Scientist: The target is a nuclear transport factor 2 family protein from a Deltaproteobacteria bacterium.

Target sequence: MSDTSGALAADREFFKALTDGNGDALNRLLADDFILIDVMRGMEVAKTALVELVGSGQLKFESITPADVHERRYGPTAIVSGRTTMRMRFEQTSVTVQSRYVHIYIEDHGSWRMVSAQGTQIAEG

Starting minibinder: MRRYTEEELERVLREINELAKQVKNPTTREILLFGVSFARQRVAQIIAAGGEVDDEMLDSLADRIEKAIKED

Predicted structure:
């Protein structure tokens, strides 16, 4: 039985749910009080808004390429950090963003749920 | 003849953002404010590349926000 299925596995499922447009998967992965601090404007985005954006197809993640991903665990809390290159489309407008991110997970009854996400846009050369 | 000067673009983006804040449904408001952020970033990228911004993207977003306000 592997001990590698925790928050890192949940984080991979999160990125897959985004690229698949899978609102149901996001609903299961995100805590009810989840908040995203968005990479472009630094504003809070609640779970309901993110699930609607992705599940309706209004926001498309055409690709997400994570790199340098690692986990730090503090009891029932796990902090996943990494770097992404994301190609995103809102309706007919596309942008590519490189970011460093932090995703914070809590373990609840054997499941890891994301409670907080923040991306910081980084310059690209 | 340009469609927008840089000063006009900033004014239009501010106006659209203020309009989106008037949407009462909180989820719809967050979504539309996120859409304004996308437009702002795209405008910045076009200008940095030496291009011109036409009115179609900003007008389409404004129309969508106005529709959401009517549906409040």
């Amino acid at each position: 039985m592997s001990d590698t299925s925790g928050a890192l596995a949940a984080d991979r499922e999160f990125f897959k749910a985004l690229t698949d447009g899978n609102g149901d998967a996001l609903n299961r992965l995100l805590a009810d009080d989840f908040i995203l601090i968005d990479v472009m404007r630094g504003m809070e985005v609640a779970k309901t808004a993110l699930v609607e954006l992705v599940g309706s197809g209004q926001l498309k993640f055409e690709s997400i390429t994570p790199a340098d991903v690692h986990e730090r665990r503090y009891g029932p809390t796990a902090i996943v950090s990494g770097r992404t290159t994301m190609r995103m489309r809102f309706e007919q407008t596309s942008v590519t963003v490189q970011s460093r991110y932090v995703h914070i997970y809590i373990e609840d009854h054997g499941s890891w749920r994301m409670v907080s996400a923040q991306g910081t846009q980084i310059a690209e050369g | 003849m340009r469609r927008y000067t840089e000063e006009e673009l900033e004014r239009v983006l501010r106006e659209i953002n203020e309009l989106a804040k008037q949407v009462k449904n909180p989820t719809t408001r967050e979504i539309l404010l996120f859409g304004v952020s996308f437009a702002r970033q795209r405008v910045a990228q076009i200008i940095a590349a030496g291009g011109e911004v036409d009115d179609e993207m900003l007008d389409s977003l404004a129309d969508r926000i106005e529709k959401a306000i009517k549906e409040d």

Colleague: All structures and binding effects here are computed, not measured.

Scientist: What do Phe34Ile, Phe38Tyr and Gln41Asn in the binder's second helix do, together with Met57Phe in its third?

Colleague: They are predicted to impair binding, so the starting design remains the baseline. Originally, Phe34 and Phe38 cover a hydrophobic patch including target Met40 and Phe90, Gln41 hydrogen-bonds to target Gln121, and Met57 touches target Thr93. The variant has no reliable docked structure, leaving the cause unresolved.

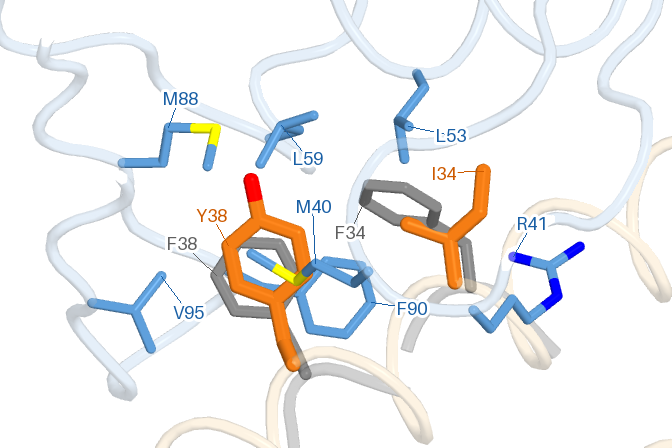
Phe38Tyr and Phe34Ile near target Met40, Leu53, Leu59 and Phe90, with old side chains gray, new ones orange and target residues blue. The close-ups each come from a single predicted structure, whose polar contacts are dashed; the text counts only contacts that most of the models share.

Scientist: How about Ser37Asn in the second helix and Arg64Lys in the third?

Colleague: The predicted effect is strongly positive, and this becomes the baseline. Asn37 lies against target Arg41, as serine did. Lys64 keeps arginine's salt bridge to target Glu91 and hydrogen bond to Gln58, with less packing. Binder Glu30 and Arg40 now reach target Met43 and Arg41, respectively, but these modest shifts hardly explain so large a gain.

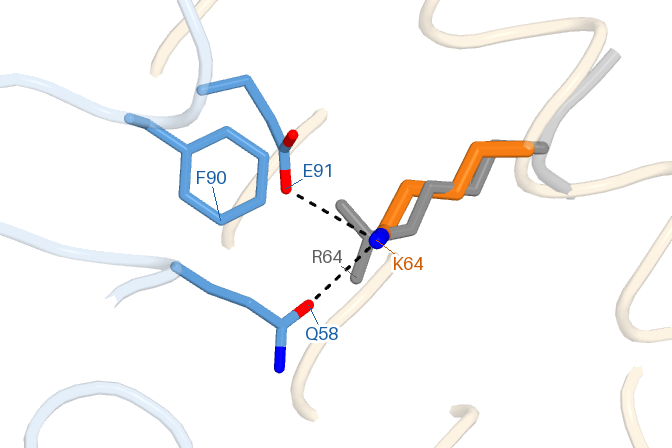
Arg64Lys beside target Gln58, Phe90 and Glu91.

Scientist: And Glu30Thr with Arg42Lys, both in the second helix?

Colleague: The pair is predicted to be tolerated, with no real gain, so the baseline stays. Thr30 gives up glutamate's hydrogen bond to the backbone of target Ala46 but touches Val45. Lys42 adds a hydrogen bond to the backbone of target Ser94. The loss and gain may cancel.

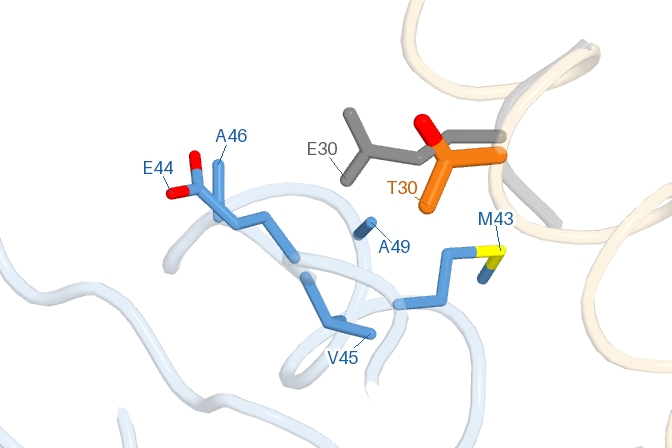
Glu30Thr beside target Met43, Val45, Ala46 and Ala49.

Scientist: What if Arg42Lys is paired with Arg40Trp, on the same helix?

Colleague: That is predicted to stabilize the complex, and both mutations join the baseline. Binder Arg40 sat close to target Arg41, positive against positive. Tryptophan keeps the contact and presumably relieves the repulsion. Lys42 again bonds to the target's Ser94 backbone, and binder Asn37 gains a hydrogen bond to target Asp38, so the credit cannot be divided.

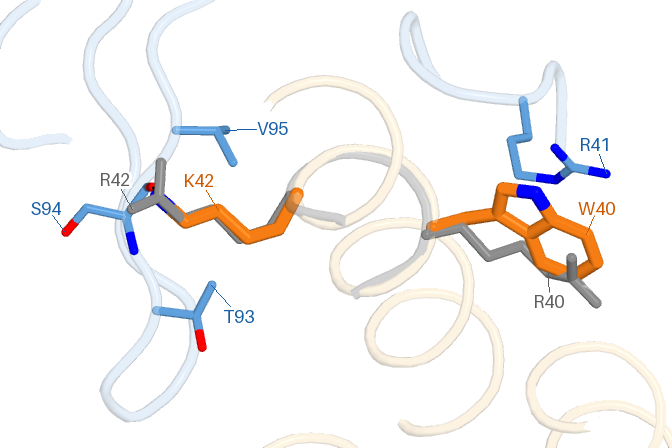
Arg42Lys and Arg40Trp with target Arg41, Thr93, Ser94 and Val95.

Scientist: What about Ile31Gln, Leu33Ala, Gln41Asn and Gln45Gly along that helix?

Colleague: These are predicted to be severely damaging, and the baseline stands. In it, Ile31 rests on target Glu52 and Leu53, Leu33 on target Met43, and the glutamines hydrogen-bond to target Gln121 and the Thr96 backbone. No dependable binding arrangement emerges for the variant, plausibly because the replacements are too polar or short for those roles.

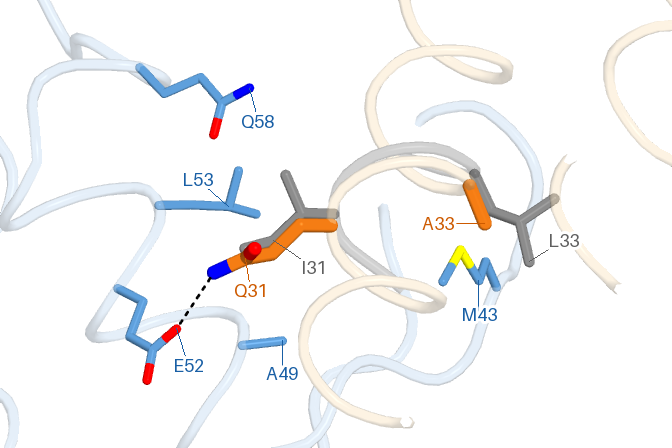
Ile31Gln and Leu33Ala near target Met43, Glu52 and Leu53.

Scientist: Take Tyr4Pro near the N-terminus, Phe38Val and Ala44Gly in the second helix, and Ser60Arg in the third.

Colleague: The set is predicted to improve binding and becomes the baseline. Val38 retains target Met40, Phe90, Thr93 and Val95, though it no longer reaches Met88, Arg89 or Ser94. Arg60 touches target Gln92, which serine did not. Binder Asn37 and Gln41 pick up target Met40 and Val97, respectively, while Phe34 loses target Phe90. Perhaps the smaller valine lets the helix settle differently. Positions 4 and 44 make no lasting contact, and no mutation is isolated.

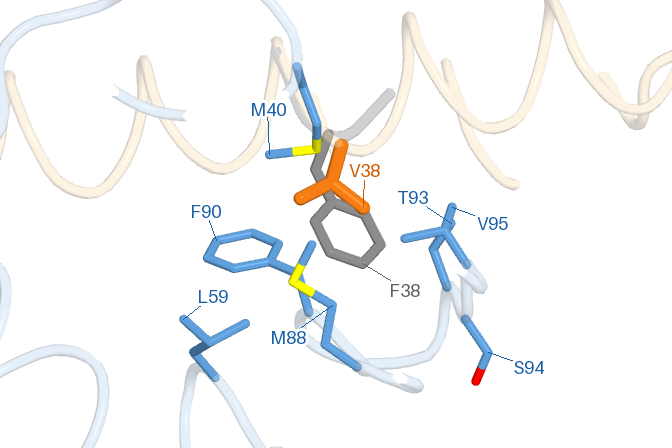
Phe38Val among target Met40, Met88, Phe90, Thr93 and Val95.

Scientist: What comes of Asn17Glu in the first helix and Asp59Ala in the third?

Colleague: The predicted effect is neutral, so neither is kept. Glu17 forms a new salt bridge with target Arg41, while position 59 stays off the interface. Water may compete with that charge pair enough to offset its value.

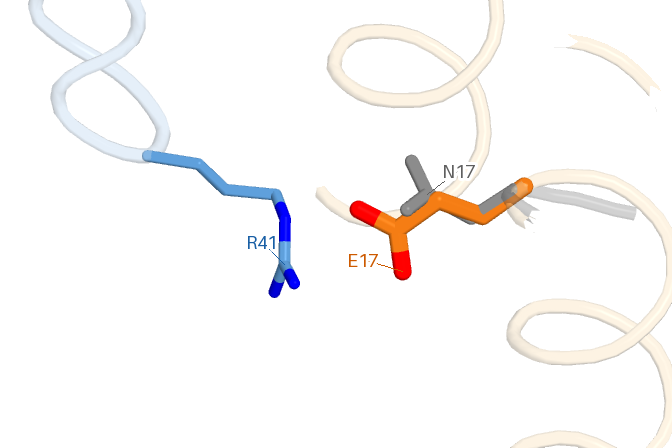
Asn17Glu with target Arg41.

Scientist: And Arg11Ala in the first helix, with Gly51Glu in a loop?

Colleague: Predicted binding is essentially unchanged, as is the baseline. Neither position steadily touches the target before or after.

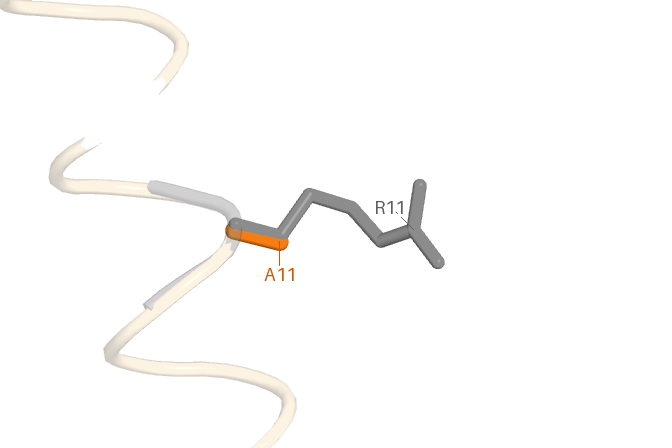
Arg11Ala, with no target residue close enough to draw.

Scientist: How do Trp40Phe, Gln45Glu and Ile47Leu in the second helix fare with Ile69Leu in the third?

Colleague: They are predicted to be tolerated but are not adopted. Phe40 leans on target Arg41 like tryptophan, suggesting either ring serves. Glu45 preserves the hydrogen bond to the target's Thr96 backbone and adds contact with Val95. Positions 47 and 69 remain outside the interface.

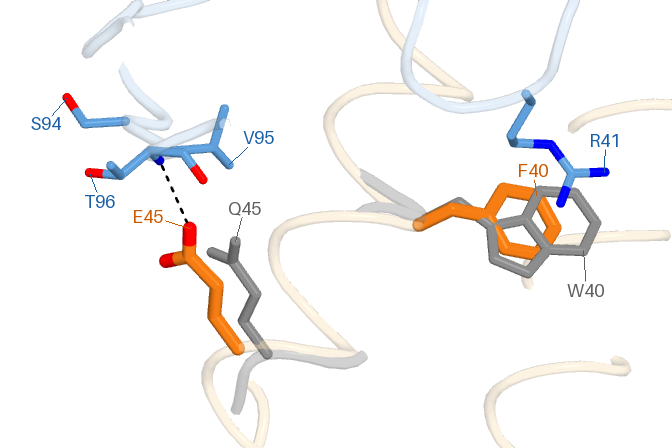
Gln45Glu and Trp40Phe beside target Arg41, Val95 and Thr96.

Scientist: What about Glu30Met, Ile31Ala and Gln41Val in the second helix, plus Arg60Lys in the third?

Colleague: The predicted effect is strongly negative, so the baseline holds. Met30 loses the hydrogen bond to the target's Ala46 backbone, and Val41 the one to target Gln121, since neither side chain is polar. Ala31 only grazes target Leu53, where isoleucine packed against the target helix, and Lys60 scarcely reaches target Gln92. These losses probably add up.

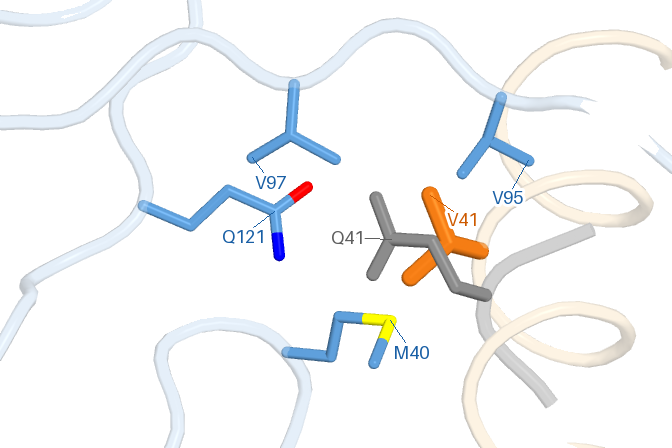
Gln41Val with target Met40, Val95, Val97 and Gln121.

Scientist: Suppose the second helix takes Glu30Gly, Leu33Phe, Phe34Trp and Val38Tyr.

Colleague: That is predicted to destabilize the complex greatly and is dropped. The variant cannot be placed on the target with confidence. Larger rings may crowd the surface around target Met43, Leu53 and Phe90, where the original side chains fit, and glycine cannot supply Glu30's hydrogen bond.

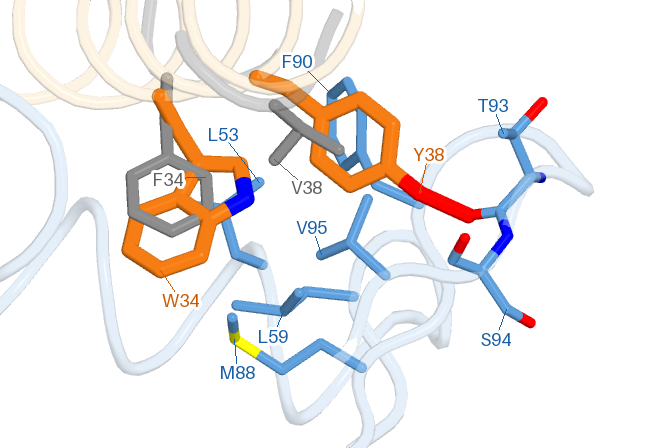
Phe34Trp and Val38Tyr near target Leu53, Leu59, Phe90 and Val95.

Scientist: And Met1Asn at the N-terminus with Arg14Asn in the first helix?

Colleague: The predicted effect is negligible, and the baseline stays. Neither position engages the target, although binder Ile31 gains a contact with target Phe90.

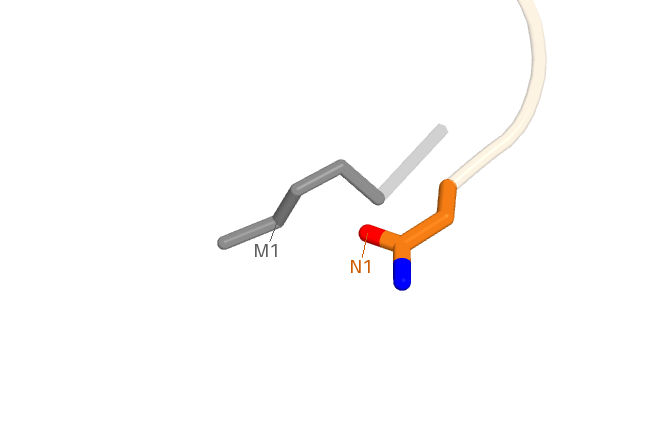
Met1Asn, with no target residue near enough to show.

Scientist: What happens with Phe34Leu and Val38Phe, a helical turn apart?

Colleague: Binding is predicted to be impaired, so they are not kept. Leu34 retains target Asp38 but loses Met40, Leu53 and Leu59. Phe38 reaches target Leu59 and Met88, while binder Asn37 and Gln41 lose target Met40 and Val97, respectively. Earlier baselines accommodate Phe38, so the missing ring at 34 is a plausible cause, though not an isolated one.

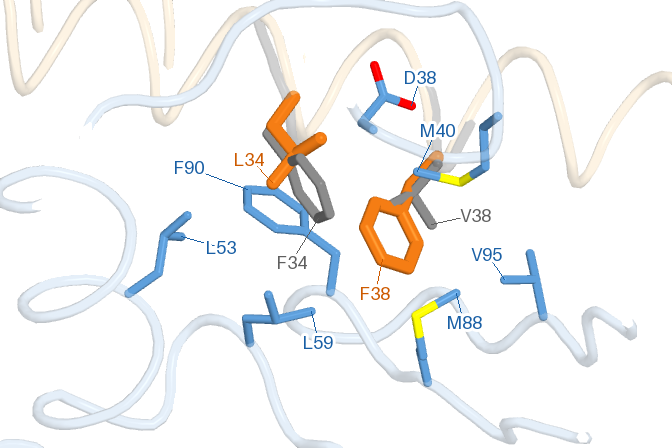
Val38Phe and Phe34Leu among target Asp38, Met40, Leu53, Leu59 and Phe90.

Scientist: How about Asn37Leu and Val38Ala, in the middle of that helix?

Colleague: They are predicted to be highly damaging, and the baseline remains. With no trustworthy model of this complex, the reasons are inferred: leucine cannot replace asparagine's hydrogen bond to target Asp38, and alanine may be too small to cover target Met40, Phe90 and Val95.

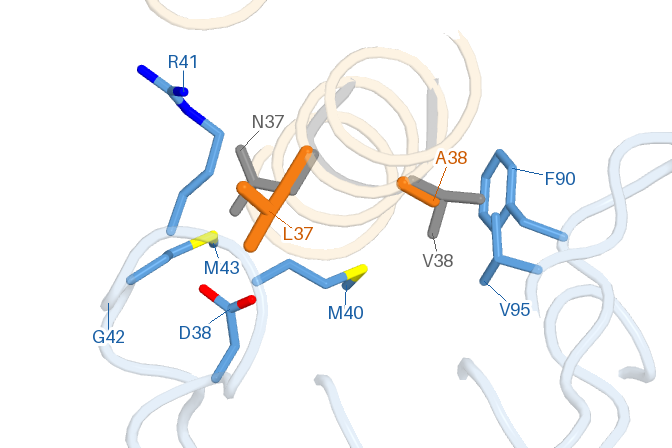
Asn37Leu and Val38Ala, laid onto the baseline's pose, near target Asp38, Met40, Phe90 and Val95.

Scientist: What of Glu30Gln, Gln41Arg and Lys42Tyr in the second helix, with Arg60Tyr in the third?

Colleague: They are predicted to impair binding sharply and are set aside. Tyr42 loses target Val95 and the hydrogen bond to the Ser94 backbone, and Tyr60 moves from target Gln92 to Glu91. The new arginine at 41 loses target Val97. Yet it and Gln30 keep their predecessors' hydrogen bonds and add others to the target backbone, so the contacts only partly explain the drop.

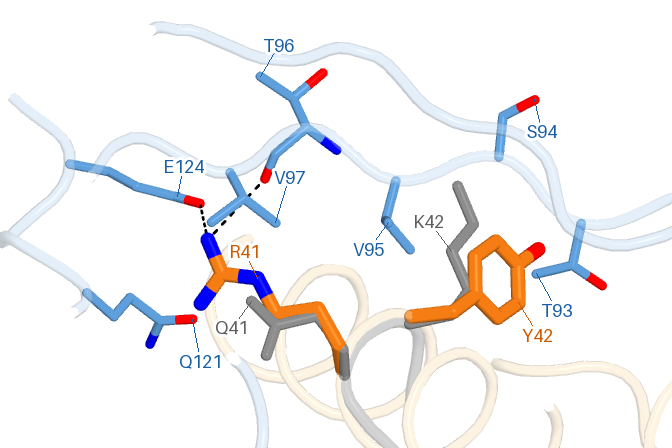
Gln41Arg and Lys42Tyr beside target Ser94, Val95, Thr96, Val97 and Gln121.

Scientist: And Glu30Met in the second helix with Lys64Glu in the third?

Colleague: The predicted effect is negative, leaving the baseline in place. Glu64 replaces a salt bridge with a like charge beside target Glu91, which probably repels it. Met30 touches target Val45, Ala46 and Ala49 but lacks glutamate's backbone hydrogen bond. Either mutation could contribute.

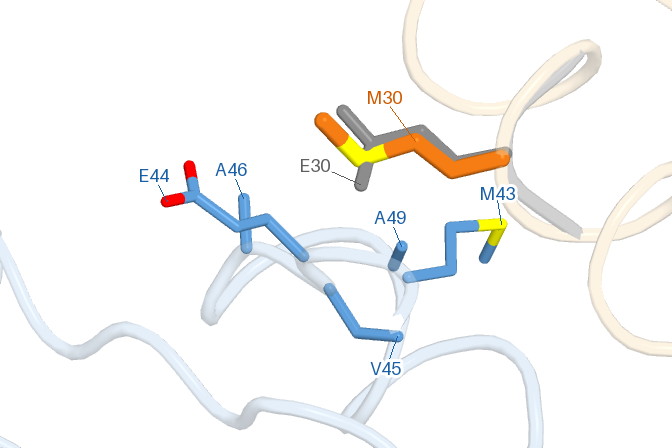
Glu30Met beside target Met43, Val45, Ala46 and Ala49.

Scientist: Which design is best overall?

Colleague: The one carrying Tyr4Pro, Ser37Asn, Phe38Val, Arg40Trp, Arg42Lys, Ala44Gly, Ser60Arg and Arg64Lys. It is predicted to bind far better than the start, with a confidently modelled interface.

Final sequence: MRRPTEEELERVLREINELAKQVKNPTTREILLFGVNVAWQKVGQIIAAGGEVDDEMLDRLADKIEKAIKED

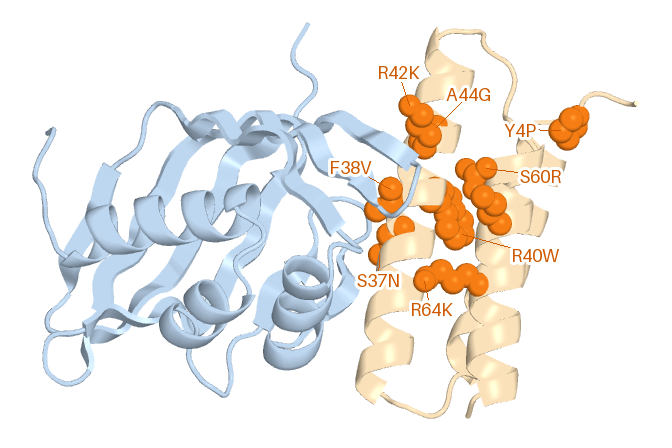
The whole final complex, with the target pale blue, the binder pale orange and side chains that differ from the start as orange spheres.

Scientist: So what does this target want from a binder?

Colleague: The predictions favor a helix with a well-fitted hydrophobic face: Ile31 against target Leu53, Leu33 against Met43, Phe34 over Met40, Leu53 and Leu59, and Val38 against Phe90 and Val95. Phenylalanine also serves at 38, whereas designs with tyrosine or alanine there fare poorly.

Around that face, they favor hydrogen bonds from binder Asn37 to target Asp38, Gln41 to target Gln121, and Glu30, Lys42 and Gln45 to the target backbone. Threonine at 30 and glutamate at 45 appear tolerable. An aromatic ring at binder position 40 suits target Arg41, while the third helix supplies Arg60 beside target Gln92 and Lys64 opposite Glu91.

The predictions argue against like charges facing target Arg41 or Glu91, shrinking Ile31, and replacing Phe34 or Gln41. Mutations confined to positions away from the interface change little. Because all these mutations come in groups, each single-position preference remains an inference.